User: The target is 4-coumarate--CoA ligase.

Target sequence: MVVISHVGAPAELEALLLTHPEIADAAVIPFPDREVGQYPMAYIVRKGGSRLSETGVMEFVAKRVAPYKRIRKVAFVSAIPKNPSGKILRKDLIKLATSKL

Starting nanobody, numbered sequentially along the chain: EVQLVESGGGLVQAGGSLRLSCVASGIDISEDPFAWYRQPPGNERDWVATIAGGKQLYADSVKGRFTVSRDNAKNTLYLQMNSLEPEDTATYYCWDFTDLIWGQGTLVTVSS

In silico complex, binder last:
């Protein structure tokens, strides 16, 4: 049985992020934290010419979700890694994020 | 199918020790981040410890008493709990950051 964590479902936050006019693609992972255990982190692909900032992404989400679902870390990337069927390769993103702990 | 199964819970007197196990199937645990959480009776699930990137992180309430580890050959996570206190009474769950999966939990009861 799969139980969604206290952090909330990544797919819910990903769908919300994709409603933003300057975001081309997004992936959300739980990021380990020394105080609360985990919080959502977003990897964002901006649309061409966008000047969207990390703060801009975080504020967009914060206005639209409950406090525990708020994204507290953002990274901009050129592409979200996916398999041929289009499924996000979340393990690659988790490894990238946690290699810097 | 990815599954996590916790075991090792039980009744122990204050000051005692227990080792919890979380056996994973359908995934390789060797490099991925995992955590232990606990849910005291009538309360929300609280973070206990995380193992990630060769590092171990602990909640302040358990630091120095609990140790998280893994045995890659057995695909198993451990939580060694020493100097147990009645406040440690809870259902303990393992959490897989990568697959977003909880185990079913193992009950630990610490009596005075």
């Amino acid at each position: 049985m799969v139980v969604i964590s206290h952090v909330g479902a990544p797919a819910e936050l990903e769908a919300l992020l994709l409603t933003h006019p300057e975001i081309a693609d997004a992936a959300v992972i739980p990021f380990p934290d020394r105080e609360v255990g985990q919080y959502p982190m977003a990897y964002i692909v901006r649309k061409g010419g966008s000047r969207l900032s990390e703060t801009g992404v975080m504020e967009f989400v914060a206005k639209r979700v409950a406090p525990y679902k708020r994204i507290r870390k953002v990274a901009f990337v050129s592409a979200i890694p996916k398999n041929p069927s289009g499924k996000i390769l979340r393990k690659d993103l988790i490894k990238l994020a946690t290699s810097k702990l | 199918e990815v599954q996590l199964v916790e075991s090792g819970g039980g009744l122990v007197q204050a000051g005692g020790s227990l080792r919890l196990s979380c056996v994973a199937s359908g995934i390789d645990i060797s490099e991925d981040p995992f955590a232990w959480y606990r849910q005291p009776p009538g309360n929300e699930r609280d973070w206990v410890a995380t193992i990630a990137g060769g590092k171990q992180l602990y909640a302040d309430s358990v630091k120095g008493r609990f140790t998280v580890s893994r045995d890659n050959a057995k695909n198993t996570l451990y939580l060694q709990m020493n100097s147990l206190e009645p406040e440690d009474t809870a259902t303990y769950y393992c959490w897989d950051f990568t697959d977003l999966i909880w185990g079913q939990g193992t009950l630990v009861t610490v009596s005075s």

All structures and binding effects discussed here come from computational prediction, with no laboratory measurement behind them.

Is the binder's E31->D mutant expected to keep, gain or lose binding?

Expert: It is likely to keep it. In CDR1, E31 forms a salt bridge with target K95, while the shorter aspartate makes no lasting contact. Binder W102 also leaves target V3. The bridge therefore seems dispensable here, but with nothing gained, the starting design remains the parent.

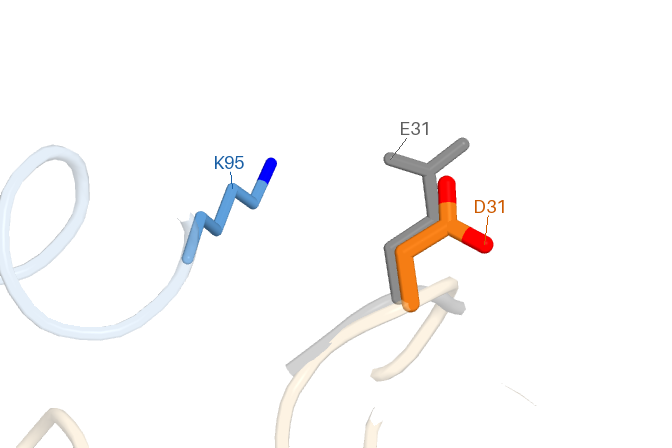
E31->D beside target K95, with the old side chain in gray, the new one in orange and target residues in blue. In every panel, a dashed line is a polar contact in that particular model; only those that persist from model to model count as bonds in the text.

User: In which direction does D28->E + F97->Q push binding?

Expert: Sharply downward in the prediction, which no longer places the binder reliably. D28 in CDR1 has no persistent contact, whereas F97 in CDR3 rests against target P30, P32 and Q38. Proline rings make good partners for an aromatic face, so losing phenylalanine is the likelier cause, though the replacements are not separated.

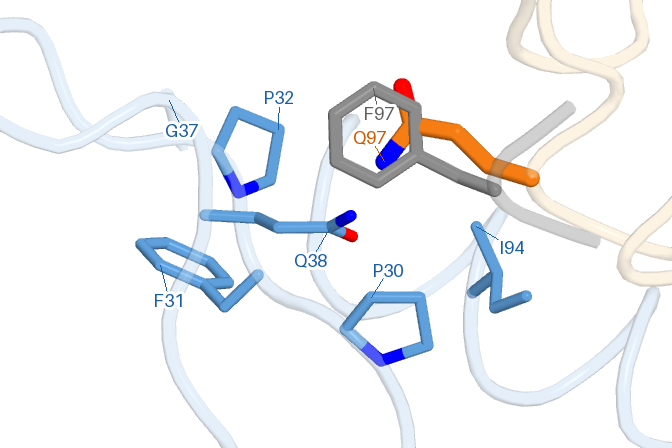
F97->Q with target P30, F31, P32, G37, Q38 and I94.

User: If W95->N went into the binder, would the complex be more or less stable?

Expert: Much less stable, as computed, with no dependable binding position. W95 in CDR3 lies against target S5 and Q38. Asparagine is small and polar, and probably cannot supply the broad surface that the indole ring offers them.

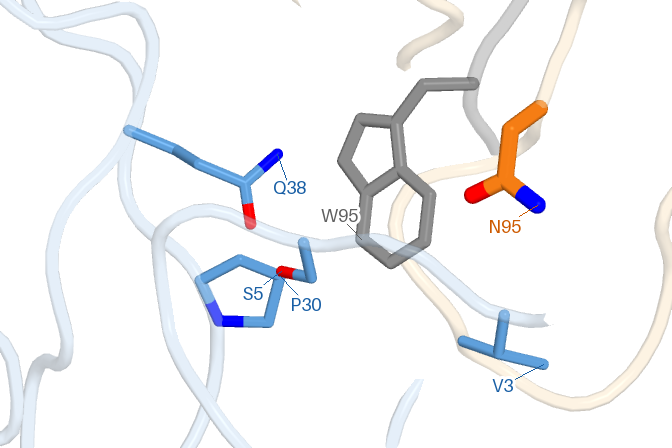
W95->N with target V3, S5, P30 and Q38.

User: Compare L57->F + F97->L with the parent: which binds more tightly?

Expert: The parent, by a wide predicted margin, and the mutant's placement is uncertain. L57 in CDR2 leans on target R34, and phenylalanine adds bulk there. Leucine keeps position 97 hydrophobic but removes the ring that meets the target's prolines. Either replacement could be responsible.

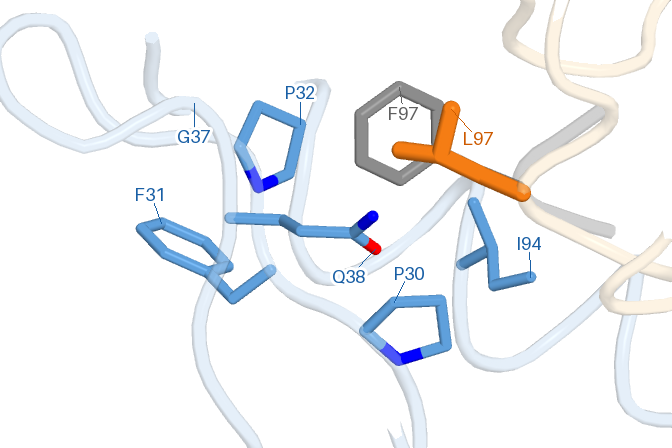
F97->L with target P30, F31, P32, G37, Q38 and I94.

User: Should P33->A + K55->R + F97->Y keep, gain or lose binding?

Expert: It is likely to lose binding. In CDR1, P33 sits against target I94, while alanine only grazes I94 and T98. In CDR2, arginine preserves K55's contact and backbone hydrogen bond with target L101. Y97 retains the phenylalanine's contacts and adds a hydrogen bond to the backbone of target G37.

Elsewhere, binder A52 meets target T98, and binder K63 comes near the similarly charged target R34. Looser CDR1 packing and repulsion may outweigh the gains, but no single replacement can be blamed.

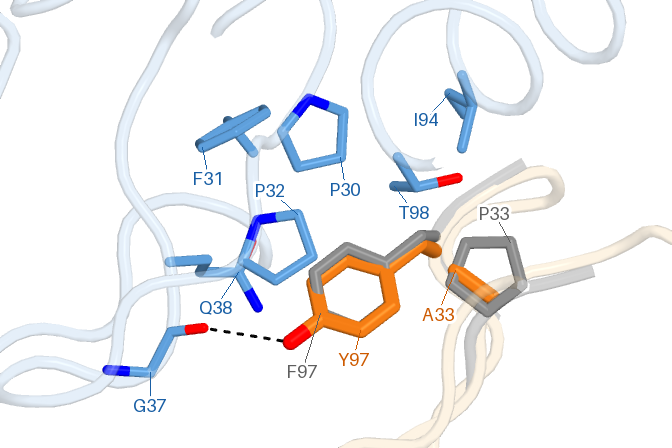
F97->Y and P33->A with target P30, P32, G37, Q38, I94 and T98.

User: Which way does G53->R + L57->M move binding?

Expert: Upward, according to the prediction. G53 in CDR2 has no regular partner, but arginine hydrogen-bonds to the backbone of target K95 and lies against target S99. Methionine keeps the leucine's contact with target R34. Binder K55 loses its hydrogen bond to target L101, and binder W102 moves from target V3 to H6.

Arginine's reach is a plausible source of the gain, although methionine may contribute. This mutant becomes the parent.

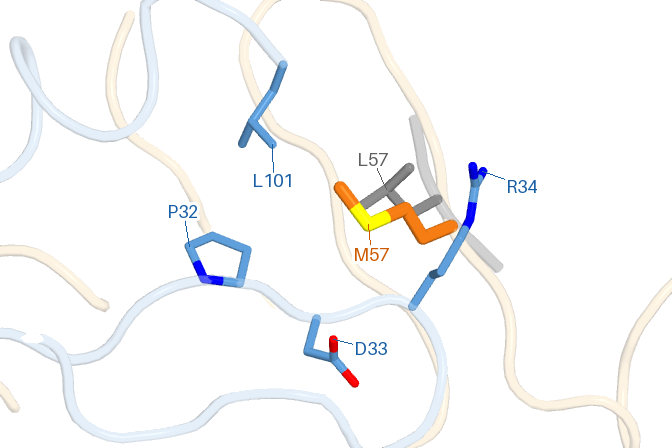
L57->M with target P32, D33, R34 and L101.

User: Would Y58->M + L100->R make the complex more or less stable?

Expert: Far less stable in the model, which finds no convincing arrangement. Y58 in CDR2 only brushes target R34, but L100 in CDR3 nestles against target P10 and P30. Putting a charge on that nonpolar surface, near target R90, may be the greater problem, though this pair cannot establish it.

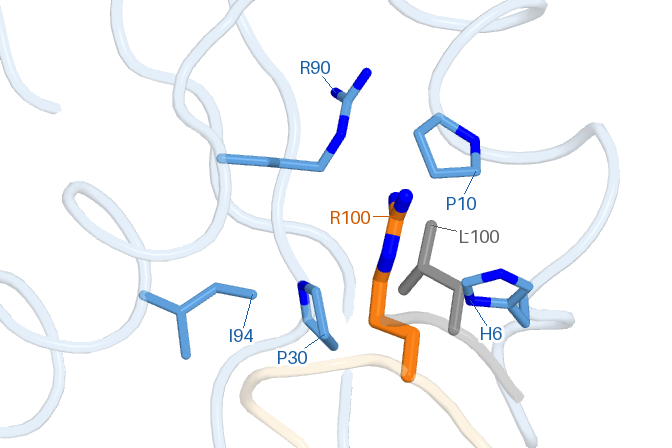
L100->R with target H6, P10, P30, R90 and I94.

User: Which binds more tightly, F97->L alone or the parent?

Expert: The parent is strongly favored in the prediction. This replacement is enough by itself to leave the binder without a reliable position. Hydrophobicity alone appears insufficient against target P30, P32 and Q38, which seem to need a flat ring. It could also account for the earlier L57->F + F97->L result.

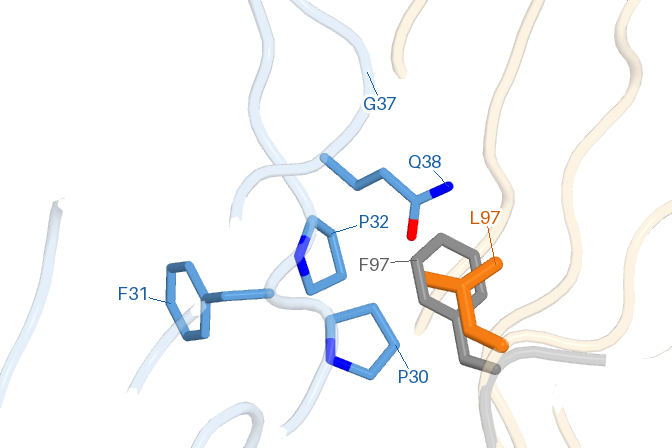
F97->L with target P30, F31, P32, G37 and Q38.

User: Is K55->E likely to keep, gain or lose binding?

Expert: It is predicted to gain binding. The lysine only rests against target L101. Glutamate keeps that contact and forms a salt bridge with target R34, so the charge reversal appears to suit this basic neighbor.

Other contacts shift too. Binder D32 pairs with target K95, binder A52 meets target L101, and binder G54 bonds to L101 backbone to backbone. Binder W95 and W102 lose contact with target Q38 and H6, respectively. E55 is carried into the new parent.

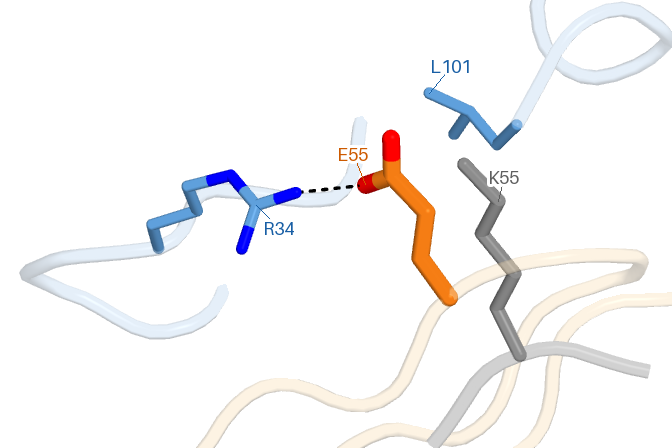
K55->E with target R34 and L101.

User: In which direction does F97->Y + D99->N + L100->Y push binding?

Expert: Steeply downward, as modelled. Y97 again keeps the ring contacts and bonds to the backbone of target G37. Neutral asparagine gives up the salt bridge that D99 in CDR3 makes with target K91. Leucine 100 touches target P30 and I94 in this parent, while tyrosine touches P10 and P30. Both the lost bridge and the altered packing could matter.

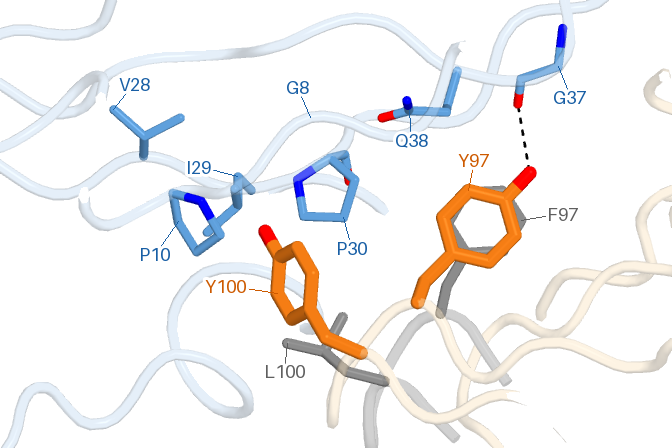
F97->Y and L100->Y with target G8, P10, V28, I29, P30, G37 and Q38.

User: With only L100->Y, would the complex be more or less stable?

Expert: Much less stable, the prediction says. Tyrosine reaches target P10, P30 and R90 but abandons I94, and binder W47 loses touch with target E35. A compact aliphatic side chain apparently fits between target P30 and I94 better. This replacement could explain the previous mutant's decline, leaving the cost of D99->N unresolved.

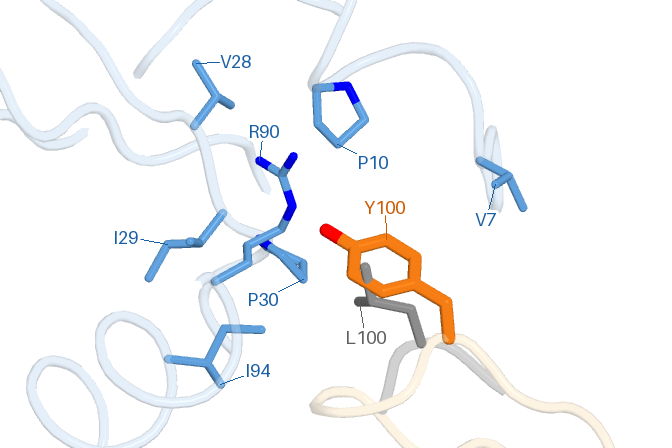
L100->Y with target V7, P10, V28, I29, P30, R90 and I94.

User: Compare T50->V + Y58->N + L100->W with the parent: which binds more tightly?

Expert: The parent is expected to, by far, and the mutant has no trustworthy placement. The CDR2 residues make only glancing contacts, T50 with target P32 and G37, and Y58 with target R34. Tryptophan is bulkier still than tyrosine, so a poor fit at position 100 is plausible, though not isolated.

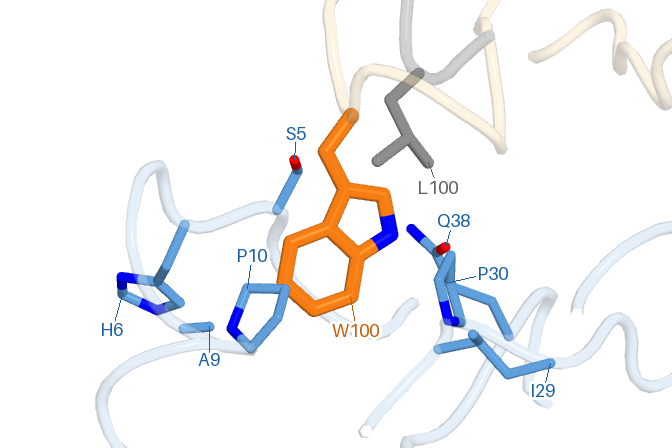
L100->W with target S5, H6, A9, P10, I29, P30 and Q38.

User: Would R53->Y + D99->E keep, gain or lose binding?

Expert: It is likely to lose binding. In this parent, R53 bonds through its backbone to that of target L101, whereas tyrosine lies against target T98. Glutamate keeps the charge at position 99 but misses target K91.

Binder D32 also loses its bridge to target K95, and binder G54 its bond to target L101, although binder L100 gains target R90. The lost polar links may explain the decline, but the blame cannot be divided between the replacements.

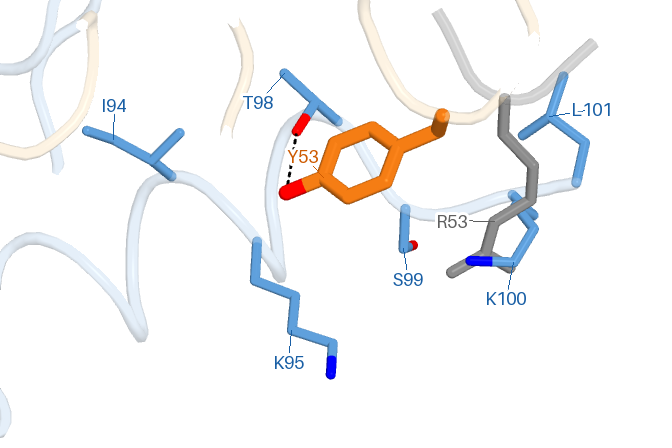
R53->Y with target I94, K95, T98, S99, K100 and L101.

User: Where does D32->N + R53->P + E55->L take binding?

Expert: A long way down, by the computation. N32 in CDR1 only skims target K95, without the salt bridge. L55 still touches target L101 but cannot pair with target R34. Proline has no backbone NH, and position 53 loses its bond to L101.

Binder A52 and G54 also let go of that target residue, while binder W95 regains target Q38. Removing charge pairs and backbone bonds together probably costs more than this restores.

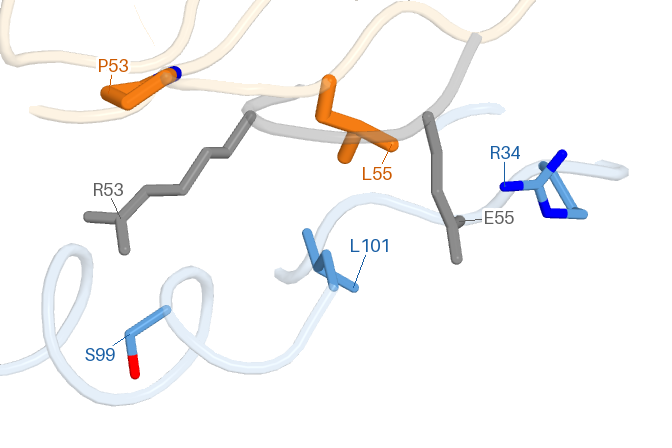
E55->L and R53->P with target R34, S99 and L101.

User: If F97->S went in, would the complex be more or less stable?

Expert: Far less stable in the prediction, with no credible binding arrangement. Serine is presumably too small to cover target P30, P32 and Q38. Among the substitutes at this position, only aromatic tyrosine preserves those contacts.

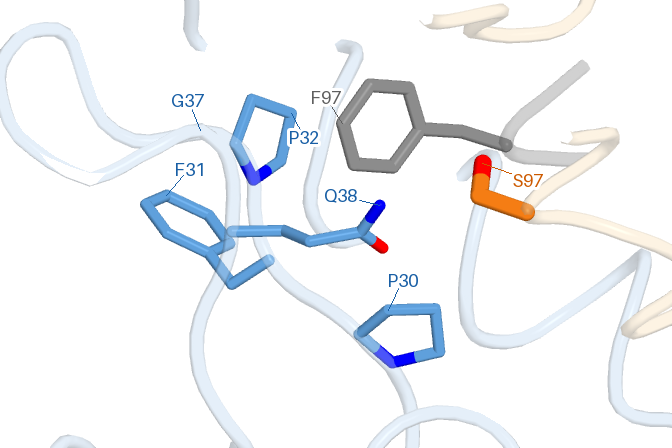
F97->S with target P30, F31, P32, G37 and Q38.

User: Between R53->Q + Y58->P and the parent, which binds more tightly?

Expert: The parent is predicted to. Glutamine bonds to the backbone of target T98 in place of L101, and proline loses the tyrosine's faint contact with target R34. Binder A52, G54 and E55 all disengage from target L101, while binder L100 picks up target R90. Either replacement might shift CDR2 away from the target's chain end.

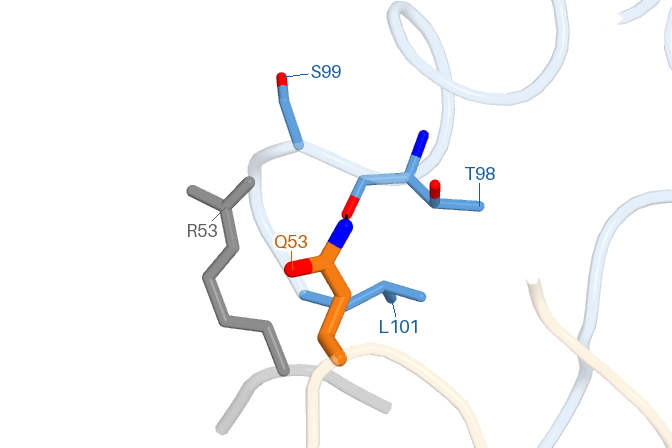
R53->Q with target T98, S99 and L101.

User: Is A52->T + G54->S + Q56->L expected to keep, gain or lose binding?

Expert: It is likely to gain binding. In CDR2, T52 keeps the alanine's contact with target L101 and adds a hydrogen bond to its backbone. S54 keeps the glycine's backbone bond to that residue and bonds to it through the side chain too. L56, like glutamine, only grazes target R34.

Binder P33, Y37 and E44 gain contacts with target P32, V2 and M1, respectively, while binder E55 leaves target L101. The small hydroxyl side chains plausibly secure the chain end, though neither is tested alone. All three replacements enter the parent.

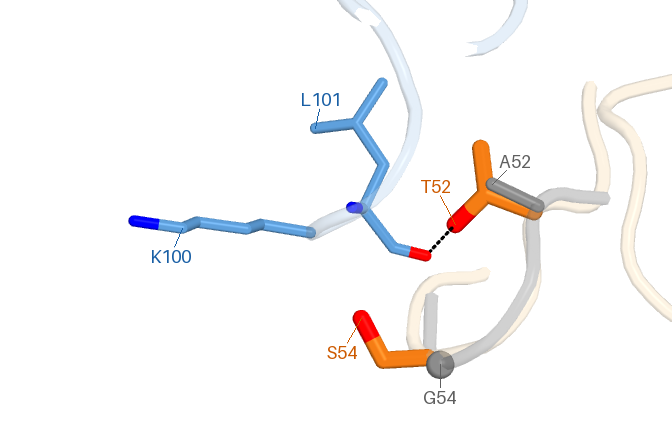
G54->S and A52->T with target K100 and L101.

User: In which direction does T50->Q + W95->L push binding?

Expert: Strongly downward in the model, leaving the binder's position unresolved. T50 has only slight contact with target P32 and G37, while W95 here lies against target I4 and S5. As with W95->N, losing the large ring is a likely cause, but the longer glutamine could also interfere. The parent stands.

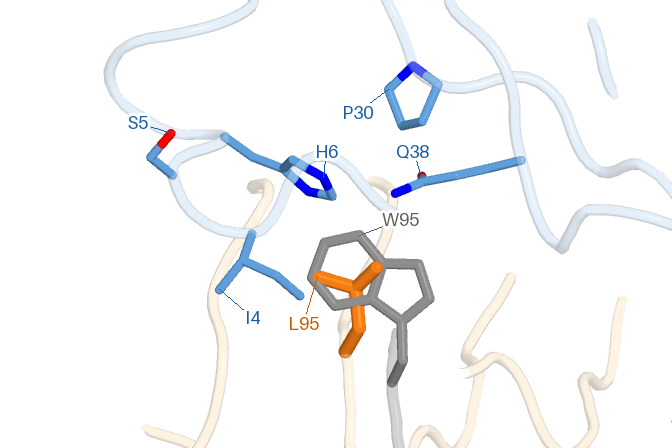
W95->L with target I4, S5, H6, P30 and Q38.

User: Which design is best overall, and what does this target want from a binder?

Expert: The best carries A52->T + G53->R + G54->S + K55->E + Q56->L + L57->M, all in CDR2. It is predicted to bind far better than the starting design, with a confidently modelled interface.

Final sequence: EVQLVESGGGLVQAGGSLRLSCVASGIDISEDPFAWYRQPPGNERDWVATITRSELMYADSVKGRFTVSRDNAKNTLYLQMNSLEPEDTATYYCWDFTDLIWGQGTLVTVSS

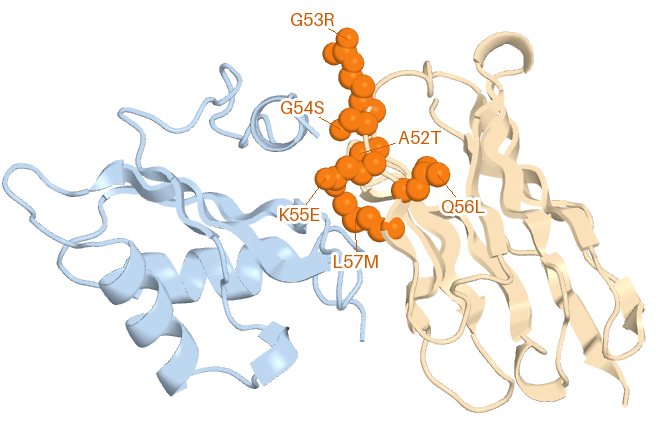
The whole final complex, with the target in pale blue, the binder in pale orange and side chains that differ from the start as orange spheres.

The predictions favor a CDR3 with phenylalanine at 97 against target P30, P32 and Q38, tryptophan at 95 against target I4 and S5, and leucine at 100 between target P30 and I94. Framework Y37, W47 and W102 add contacts with the target's N-terminal stretch and its R34 to Q38 region.

In CDR2, they favor glutamate at 55 facing target R34, with methionine at 57 alongside, and T52, R53 and S54 hydrogen-bonding to the backbone of target L101. Binder D32 and D99 complement target K95 and K91. Evidence is firmest for positions 55, 95, 97 and 100, where replacements are tested singly, while binder E31 tolerates aspartate.

The predictions argue against nonaromatic residues at 95 or 97 and bulky rings at 100. Less conclusively, they also disfavor a positive charge at 100 and changes that break the salt bridges of D32, E55 and D99 or draw CDR2 away from target L101.